# Tuning a minibinder against a tail fiber assembly protein

The target, a tail fiber assembly protein from Morganellaceae: MQNIKNFSQYIPDSKQARKFIADFNVIYLKSEDGQDWYECQKRFNPDTIKVMYDFNNVIRSISGDISAFNPEGMSVAEVSNLPDSCDISGKWQYINGDIVLREYTKAELIAQAERRKKELLALASNNIAPLQDAVDLDEATLEEIERLKVWKKYRMQANRIDPTIAPDIEWPVRPV

The starting 64-residue minibinder: RKSKMLKPQLLGLKEEDGKIDLKLRFYEPDPEPDDVEDYLNYLRSHGYEPYFDDDGFLHAKQIN

The predicted pose of the binder on its target:
Amino acid sequence: MQNIKNFSQYIPDSKQARKFIADFNVIYLKSEDGQDWYECQKRFNPDTIKVMYDFNNVIRSISGDISAFNPEGMSVAEVSNLPDSCDISGKWQYINGDIVLREYTKAELIAQAERRKKELLALASNNIAPLQDAVDLDEATLEEIERLKVWKKYRMQANRIDPTIAPDIEWPVRPV
Amino acid sequence: RKSKMLKPQLLGLKEEDGKIDLKLRFYEPDPEPDDVEDYLNYLRSHGYEPYFDDDGFLHAKQIN
Repeated sequence: MQNIKNFSQYIPDSKQARKFIADFNVIYLKSEDGQDWYECQKRFNPDTIKVMYDFNNVIRSISGDISAFNPEGMSVAEVSNLPDSCDISGKWQYINGDIVLREYTKAELIAQAERRKKELLALASNNIAPLQDAVDLDEATLEEIERLKVWKKYRMQANRIDPTIAPDIEWPVRPV
Repeated sequence: RKSKMLKPQLLGLKEEDGKIDLKLRFYEPDPEPDDVEDYLNYLRSHGYEPYFDDDGFLHAKQIN
């Protein structure tokens, strides 16, 4: 199973390559370990699935045909099979011969929790505002007063969430 | 519109009767149609007949 890393542009030493550059403006790529992209394609098994992945190991392309890739700035590997639902959405990584769902760092998990907290606070405030207006104008129904209390409790609970303990967060249950 | 010389990547090469056939793909994403046509004419002026295979890849086949 091939895994050839970090292709970049280069000028091969051969006279044929220099002629094709001069005559046809052809681009050549070389891997970090010095393998020419055109030459190394024959080392891949024709029956495997090929994946192209970036410097964060995120899968950016999948093909059975190795020649379909433009791997500049990226790496190319082969696998026997894909996990169910594997795609090029950015959720999948190639790590040590395996294709896995992307692992988020602690910082990324905290950022996700911060966004969710902000969204919950905004949702609660949007629901509270008209109910509070009804109370302030002395026109609230008993049902509106009760809903106002429920949404205010939800907003208080959401505001107390500490994103820095992600992913071990117990989110409050959304009203209605 | 300012014309530019496209840069193909070599995807394959075969040789029959001393004449080469290059399989190419433009390095530029979504190249302008006029730039593609200019590149095809450039190939023709250098003795290569351009064609696209069933998968849509460009080939440059040596004429003589």

The binder's first strand runs alongside the target's N25–I27 loop, its second strand and helix meet target F20 and F24, and binder R25 and Y27 reach the target's S67–E72 stretch. All structures and outcomes here are computed predictions, unverified by experiment.

Each round alters the parent sequence, meaning the best design so far, and only improvements carry forward. Changes arrive together, so explanations are inferences.

## Round 1

Is L6H+K23H predicted to favour binding or disfavour it?

Result: Disfavours it. In the parent, binder L6 makes a backbone hydrogen bond to target N25, while K23 has no steady contact. The model cannot place the variant reliably, leaving the cause unclear.

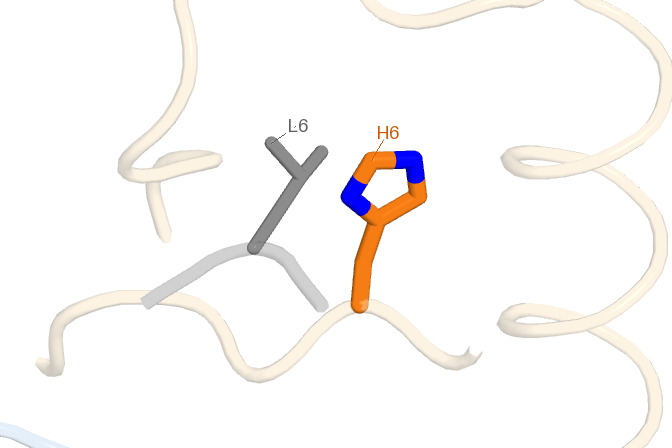
L6H, with no target residue near enough to draw; close-ups show old side chains gray, new ones orange and target residues blue. Only one of the repeated predictions is pictured each time, with dashes for its possible hydrogen bonds; the discussion ignores those that don't recur across predictions.

## Round 2

Which is predicted to bind more tightly, P8A+Y27A or the parent sequence?

Result: The variant, which becomes the parent. Proline lacks a backbone NH, and alanine supplies one, plausibly explaining why binder position 8 now pairs with target N25 as well as I27. Binder A27 gives up tyrosine's hydrogen bond to target E72 but gains a backbone bond to N70.

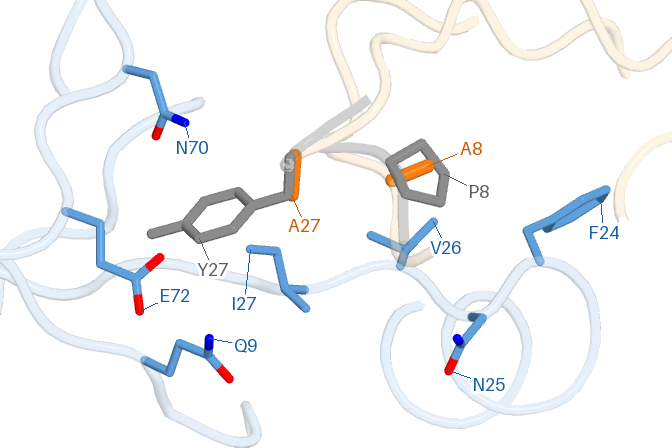
P8A+Y27A beside target N25, I27, N70 and E72.

## Round 3

What is the predicted binding consequence of M5A+Y48L?

Result: Reduced binding. Shortened to alanine, binder position 5 loses its backbone bond to target N25 and most of its packing there, a plausible cost. Binder L48 still rests against target F24.

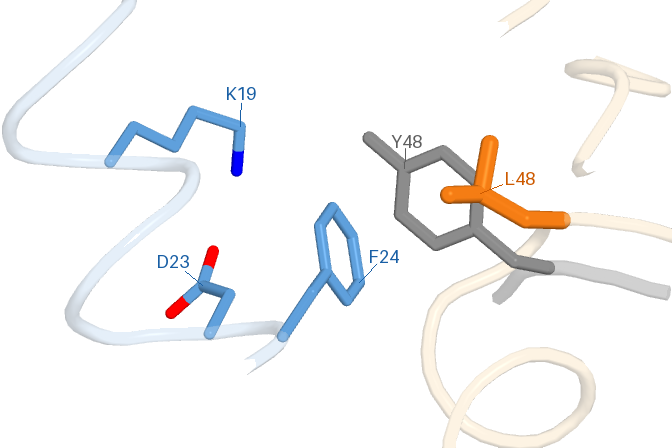
Y48L near target D23 and F24.

## Round 4

What happens to predicted affinity with L6N+K7R+L11R?

Result: It falls. Binder R11 gains a hydrogen bond to target S67's backbone as binder R25 loses one, and R7 still meets target I27. Binder positions 5 and 6 both lose their bonds to target N25, suggesting a loosened loop.

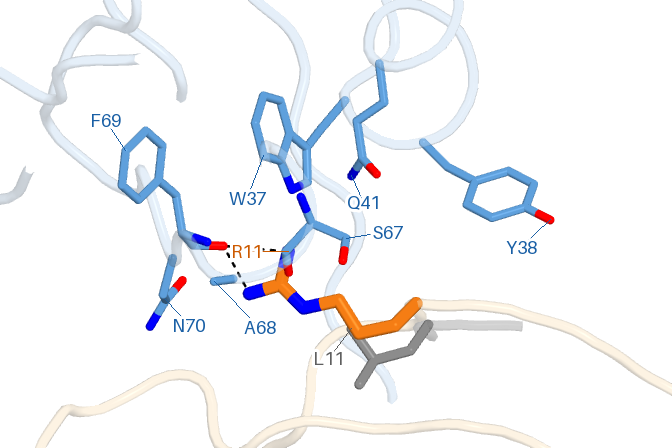
L11R near target Y38 and S67.

## Round 5

Does the model expect M5F+R25M to help binding or hurt it?

Result: Hurt it. Binder F5 keeps methionine's contacts with target N25. Binder M25 lies against target N70 but cannot reproduce arginine's hydrogen bonds to the S67 and F69 backbone, the likelier cost.

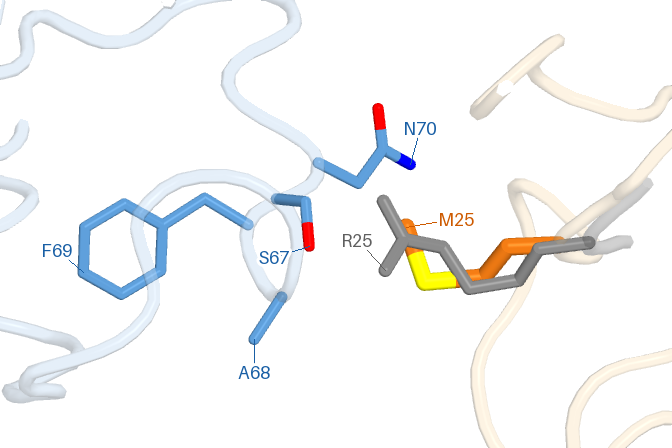
R25M beside target S67, F69 and N70.

## Round 6

Between L13M+R25W and the parent, which is the tighter predicted binder?

Result: The parent, by far. The changes replace a leucine touching target F20 and the arginine bonded to target S67 and F69. The variant's position is too uncertain to read new contacts.

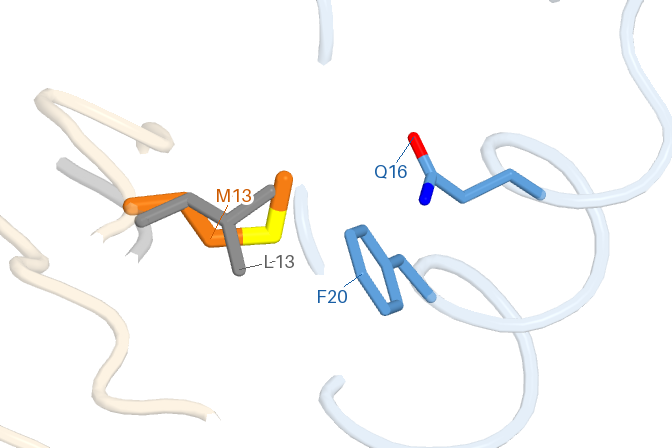
L13M near target Q16 and F20.

## Round 7

How does modelled binding respond to A8L+L22M+Q62E?

Result: It is reduced. Binder L8 keeps its backbone pairing, M22 still touches target F20 and F24, and position 62 stays off the interface. These contacts explain little, though binder Y39 and A60 no longer pack against target F24.

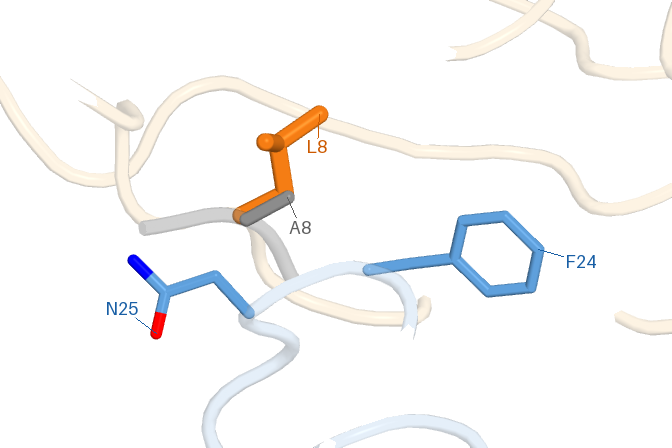
A8L beside target F24 and N25.

## Round 8

Where does K7L+L10F+A27P take predicted affinity?

Result: Sharply down, with no dependable binding arrangement. Binder K7 and A27 had touched target I27, and L10 target F20. Proline could disrupt position 27's backbone bond to target N70, or phenylalanine could crowd the site, but both are guesses.

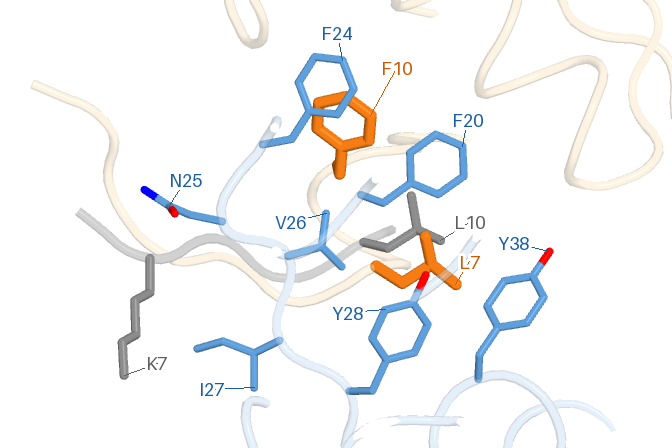
L10F+K7L near target F20, I27 and Y38.

## Round 9

Is Q9M+Y42R+L58V expected to favour or disfavour binding?

Result: Favours it strongly, making this the new parent. Binder M9 drops glutamine's hydrogen bond to target N70 but still packs against I27 and N70; a nonpolar chain may suit the isoleucine. Binder R42 bonds to the backbone of target A22 and D23, where tyrosine bonded only to A22. Arginine suits the carbonyls exposed at a helix end. Binder position 58 makes no steady contact.

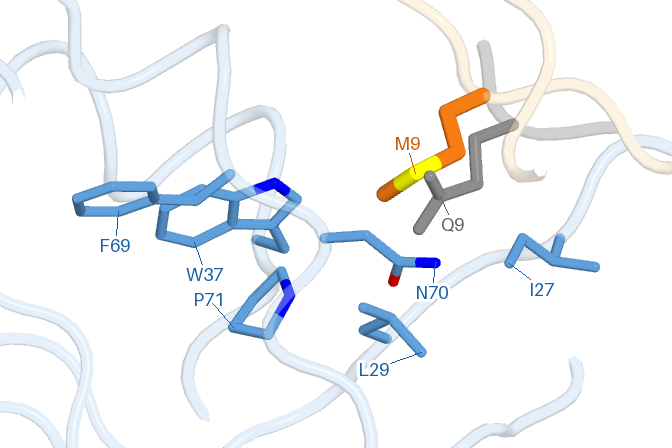
Q9M among target I27, L29 and N70.

## Round 10

Which binds more tightly in the model, A8S+R25F or the parent?

Result: The parent, by a wide margin. Binder S8 pairs with target I27 but no longer N25. Binder F25 trades arginine's bond to target F69 for packing on A68 and F69, which apparently cannot offset the lost hydrogen bonds.

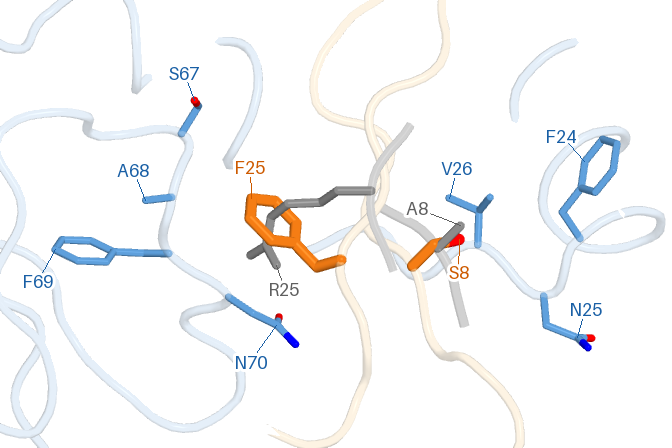
A8S+R25F near target N25, A68 and F69.

## Round 11

What does L13M+H46F mean for predicted binding?

Result: Essentially unaltered binding, so the parent stays. Binder M13 keeps leucine's contacts and adds target Q16, while F46 covers target D23 and F24 as histidine did. This tolerance points to R25W as round 6's problem, although the parent differed.

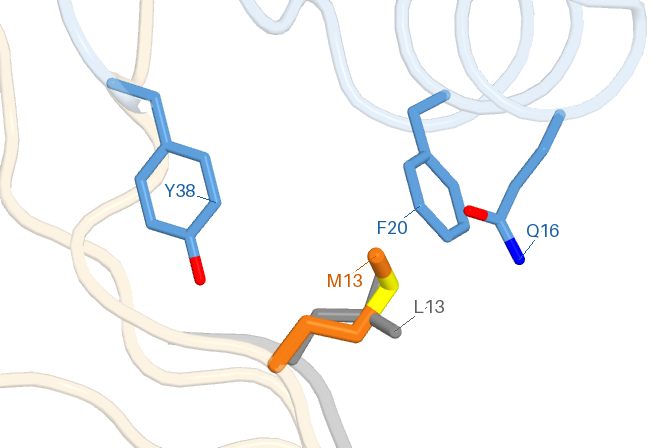
L13M near target Q16, F20 and Y38.

## Round 12

What happens to computed affinity when L6V+L11F+L22M is introduced?

Result: It falls. Binder V6 and M22 preserve their contacts, and F11 packs against target S67, which leucine only grazed. Binder R42 loses its bond to target A22, but no clear culprit emerges.

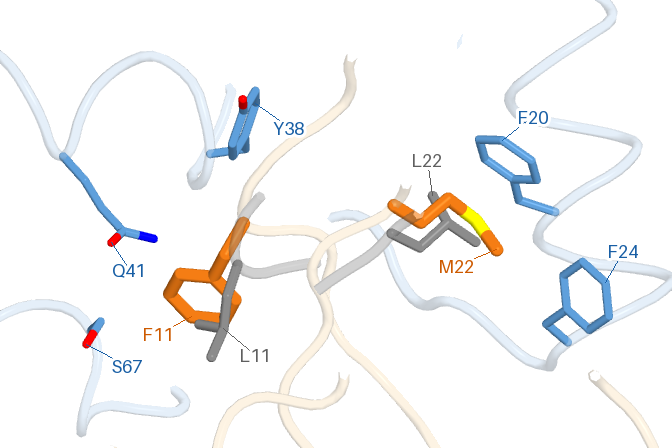
L22M+L11F near target F20, F24 and S67.

## Round 13

Does the prediction have L11F+I20R helping or hurting binding?

Result: Hurting it. Binder F11 again meets target S67, while L10 and L13 lose contacts with target Y38. Binder R20 only brushes target F20, whose ring probably prefers the nonpolar isoleucine.

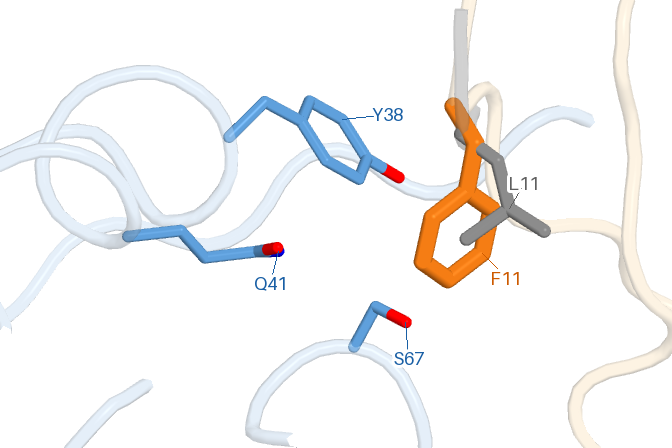
L11F near target Y38 and S67.

## Round 14

Comparing L6Y+M9Q+L43N with the parent, which is predicted to hold tighter?

Result: The parent, by a lot. Binder Y6 keeps its bond to target N25, while Q9 bonds to target F69's backbone but leaves I27. Binder N43 puts a polar amide against target F24. Both hydrophobic patches plausibly suffer.

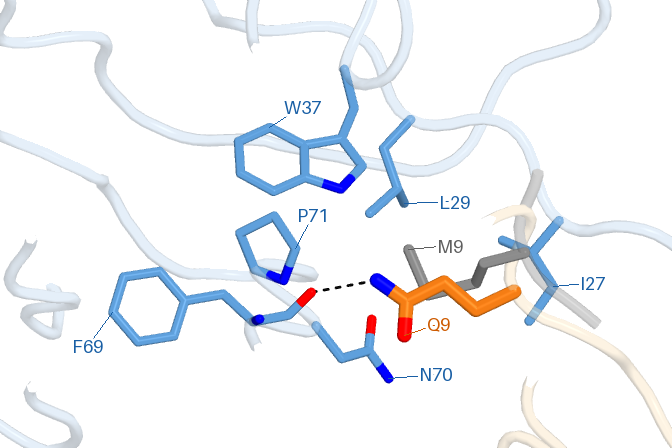
M9Q among target I27, F69 and N70.

## Round 15

What is the expected effect of R25E+Y48F on binding?

Result: Greatly reduced binding. Binder F48 still meets target F24, but E25 loses the bond to target F69 and scarcely reaches A68. A carboxylate cannot donate hydrogen bonds to backbone carbonyls, which may explain the drop.

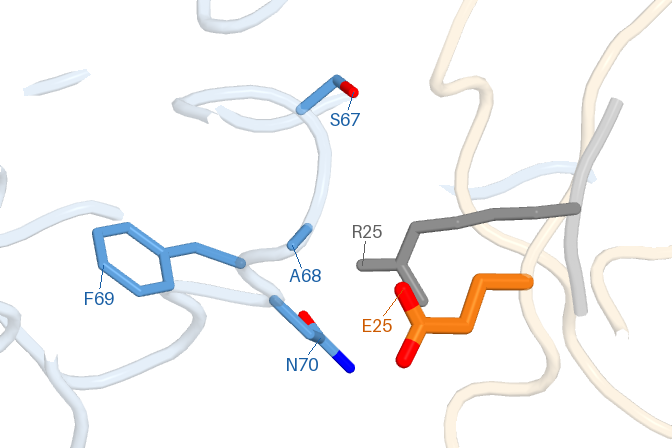
R25E near target A68 and F69.

## Round 16

How does predicted affinity move with L10M+Y48V?

Result: It rises, and both changes join the parent. Flexible binder M10 spans target F20 and Y38, where leucine reached only Y38, and neighbouring M9 adds target L29. The smaller binder V48 still touches target F24. Broader hydrophobic packing along the strand is a plausible reason.

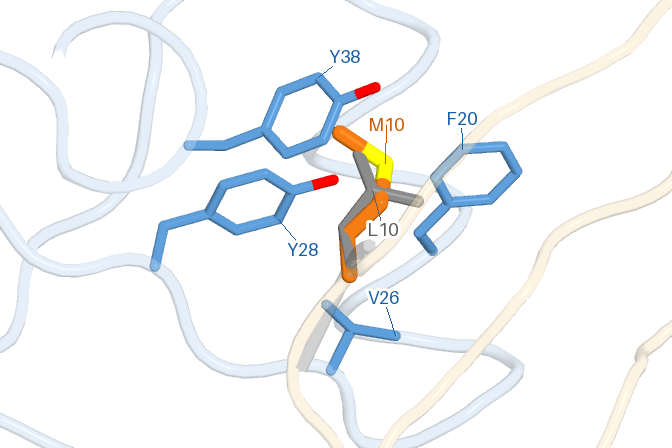
L10M near target F20 and Y38.

## Round 17

In the model, does A8E+Y39F favour binding or disfavour it?

Result: Disfavours it heavily. Binder E8 keeps its backbone pairing and adds packing on target N25 and V26. Without tyrosine's hydroxyl, binder F39 loses the bond to target F24's backbone and nearly all contact, a likely contributor.

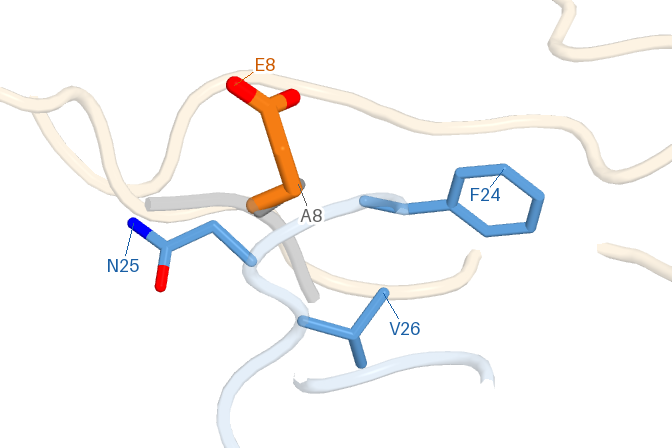
A8E beside target F24, N25 and V26.

## Round 18

Which has the stronger predicted grip, L11F+Y39Q or the parent?

Result: The parent, by far. Binder F11 once more packs on target S67. Binder Q39, though able to hydrogen bond, only skims target F24 and N25, suggesting that tyrosine's ring and reach matter too.

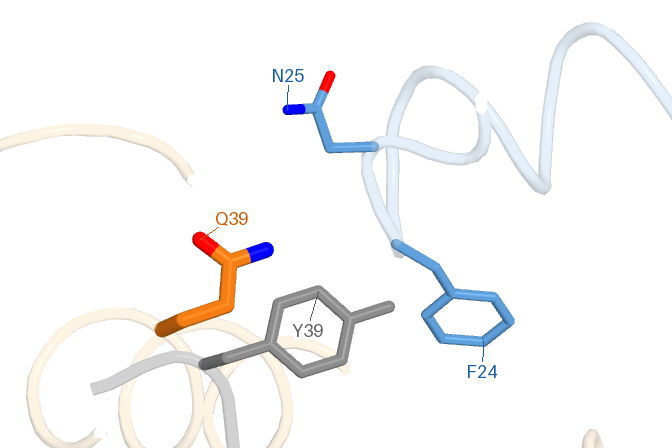
Y39Q beside target F24 and N25.

## Round 19

What binding consequence is computed for M5Y+M9S+M10S?

Result: Much reduced binding, and no trustworthy placement. Binder M5 had held target N25, while M9 and M10 covered target I27, L29, F20 and Y38. Small polar serines probably cannot replace that packing.

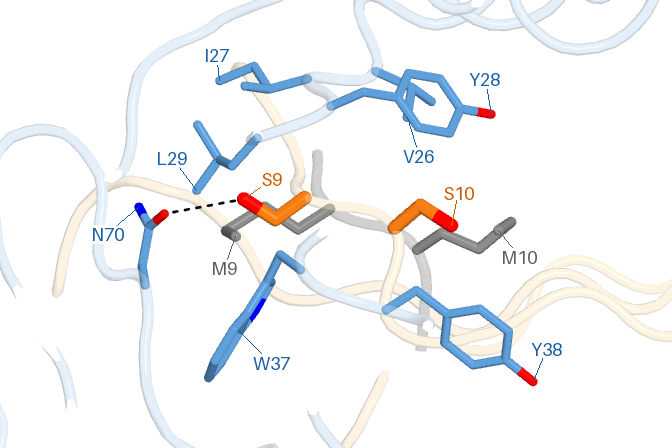
M10S+M9S near target I27, L29 and Y38.

## What this target wants

The best design comes from round 16: RKSKMLKAMMLGLKEEDGKIDLKLRFAEPDPEPDDVEDYLNRLRSHGVEPYFDDDGFVHAKQIN

It carries P8A+Q9M+L10M+Y27A+Y42R+Y48V+L58V and is predicted to bind far better than the start, with a confidently modelled interface.

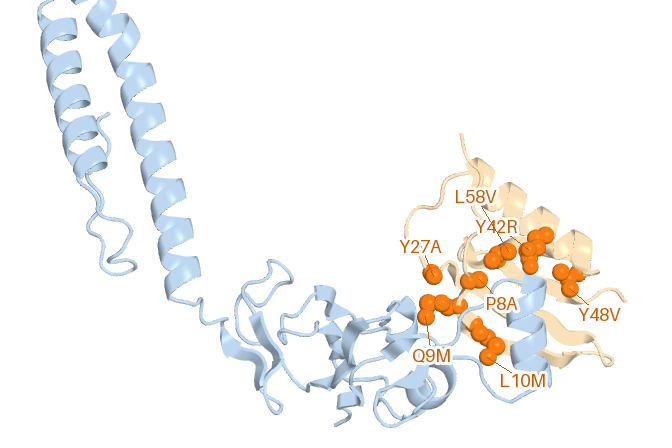
The final complex, with the target pale blue, the binder pale orange and side chains that differ from the start as orange spheres.

The predictions favour backbone hydrogen bonds from binder positions 5, 6 and 8 to the target's N25–I27 loop, with alanine at 8, and from a small residue at 27 to target N70. They favour flexible hydrophobic chains at binder 9 and 10, and nonpolar residues at 13, 20, 22, 43 and 48 around target F20 and F24.

They also favour side chains that bond to the target's backbone: binder Y39 to target F24, and binder R42 to target A22 and D23. Binder R25 looks worth keeping too. It is not among the final model's steady contacts, but every variant replacing it fares worse.

The changes to avoid, though none is tested alone, are replacing binder R25 or Y39, putting polar residues on the hydrophobic patches, and adding bulk at binder 11, where extra contact never accompanies a predicted gain.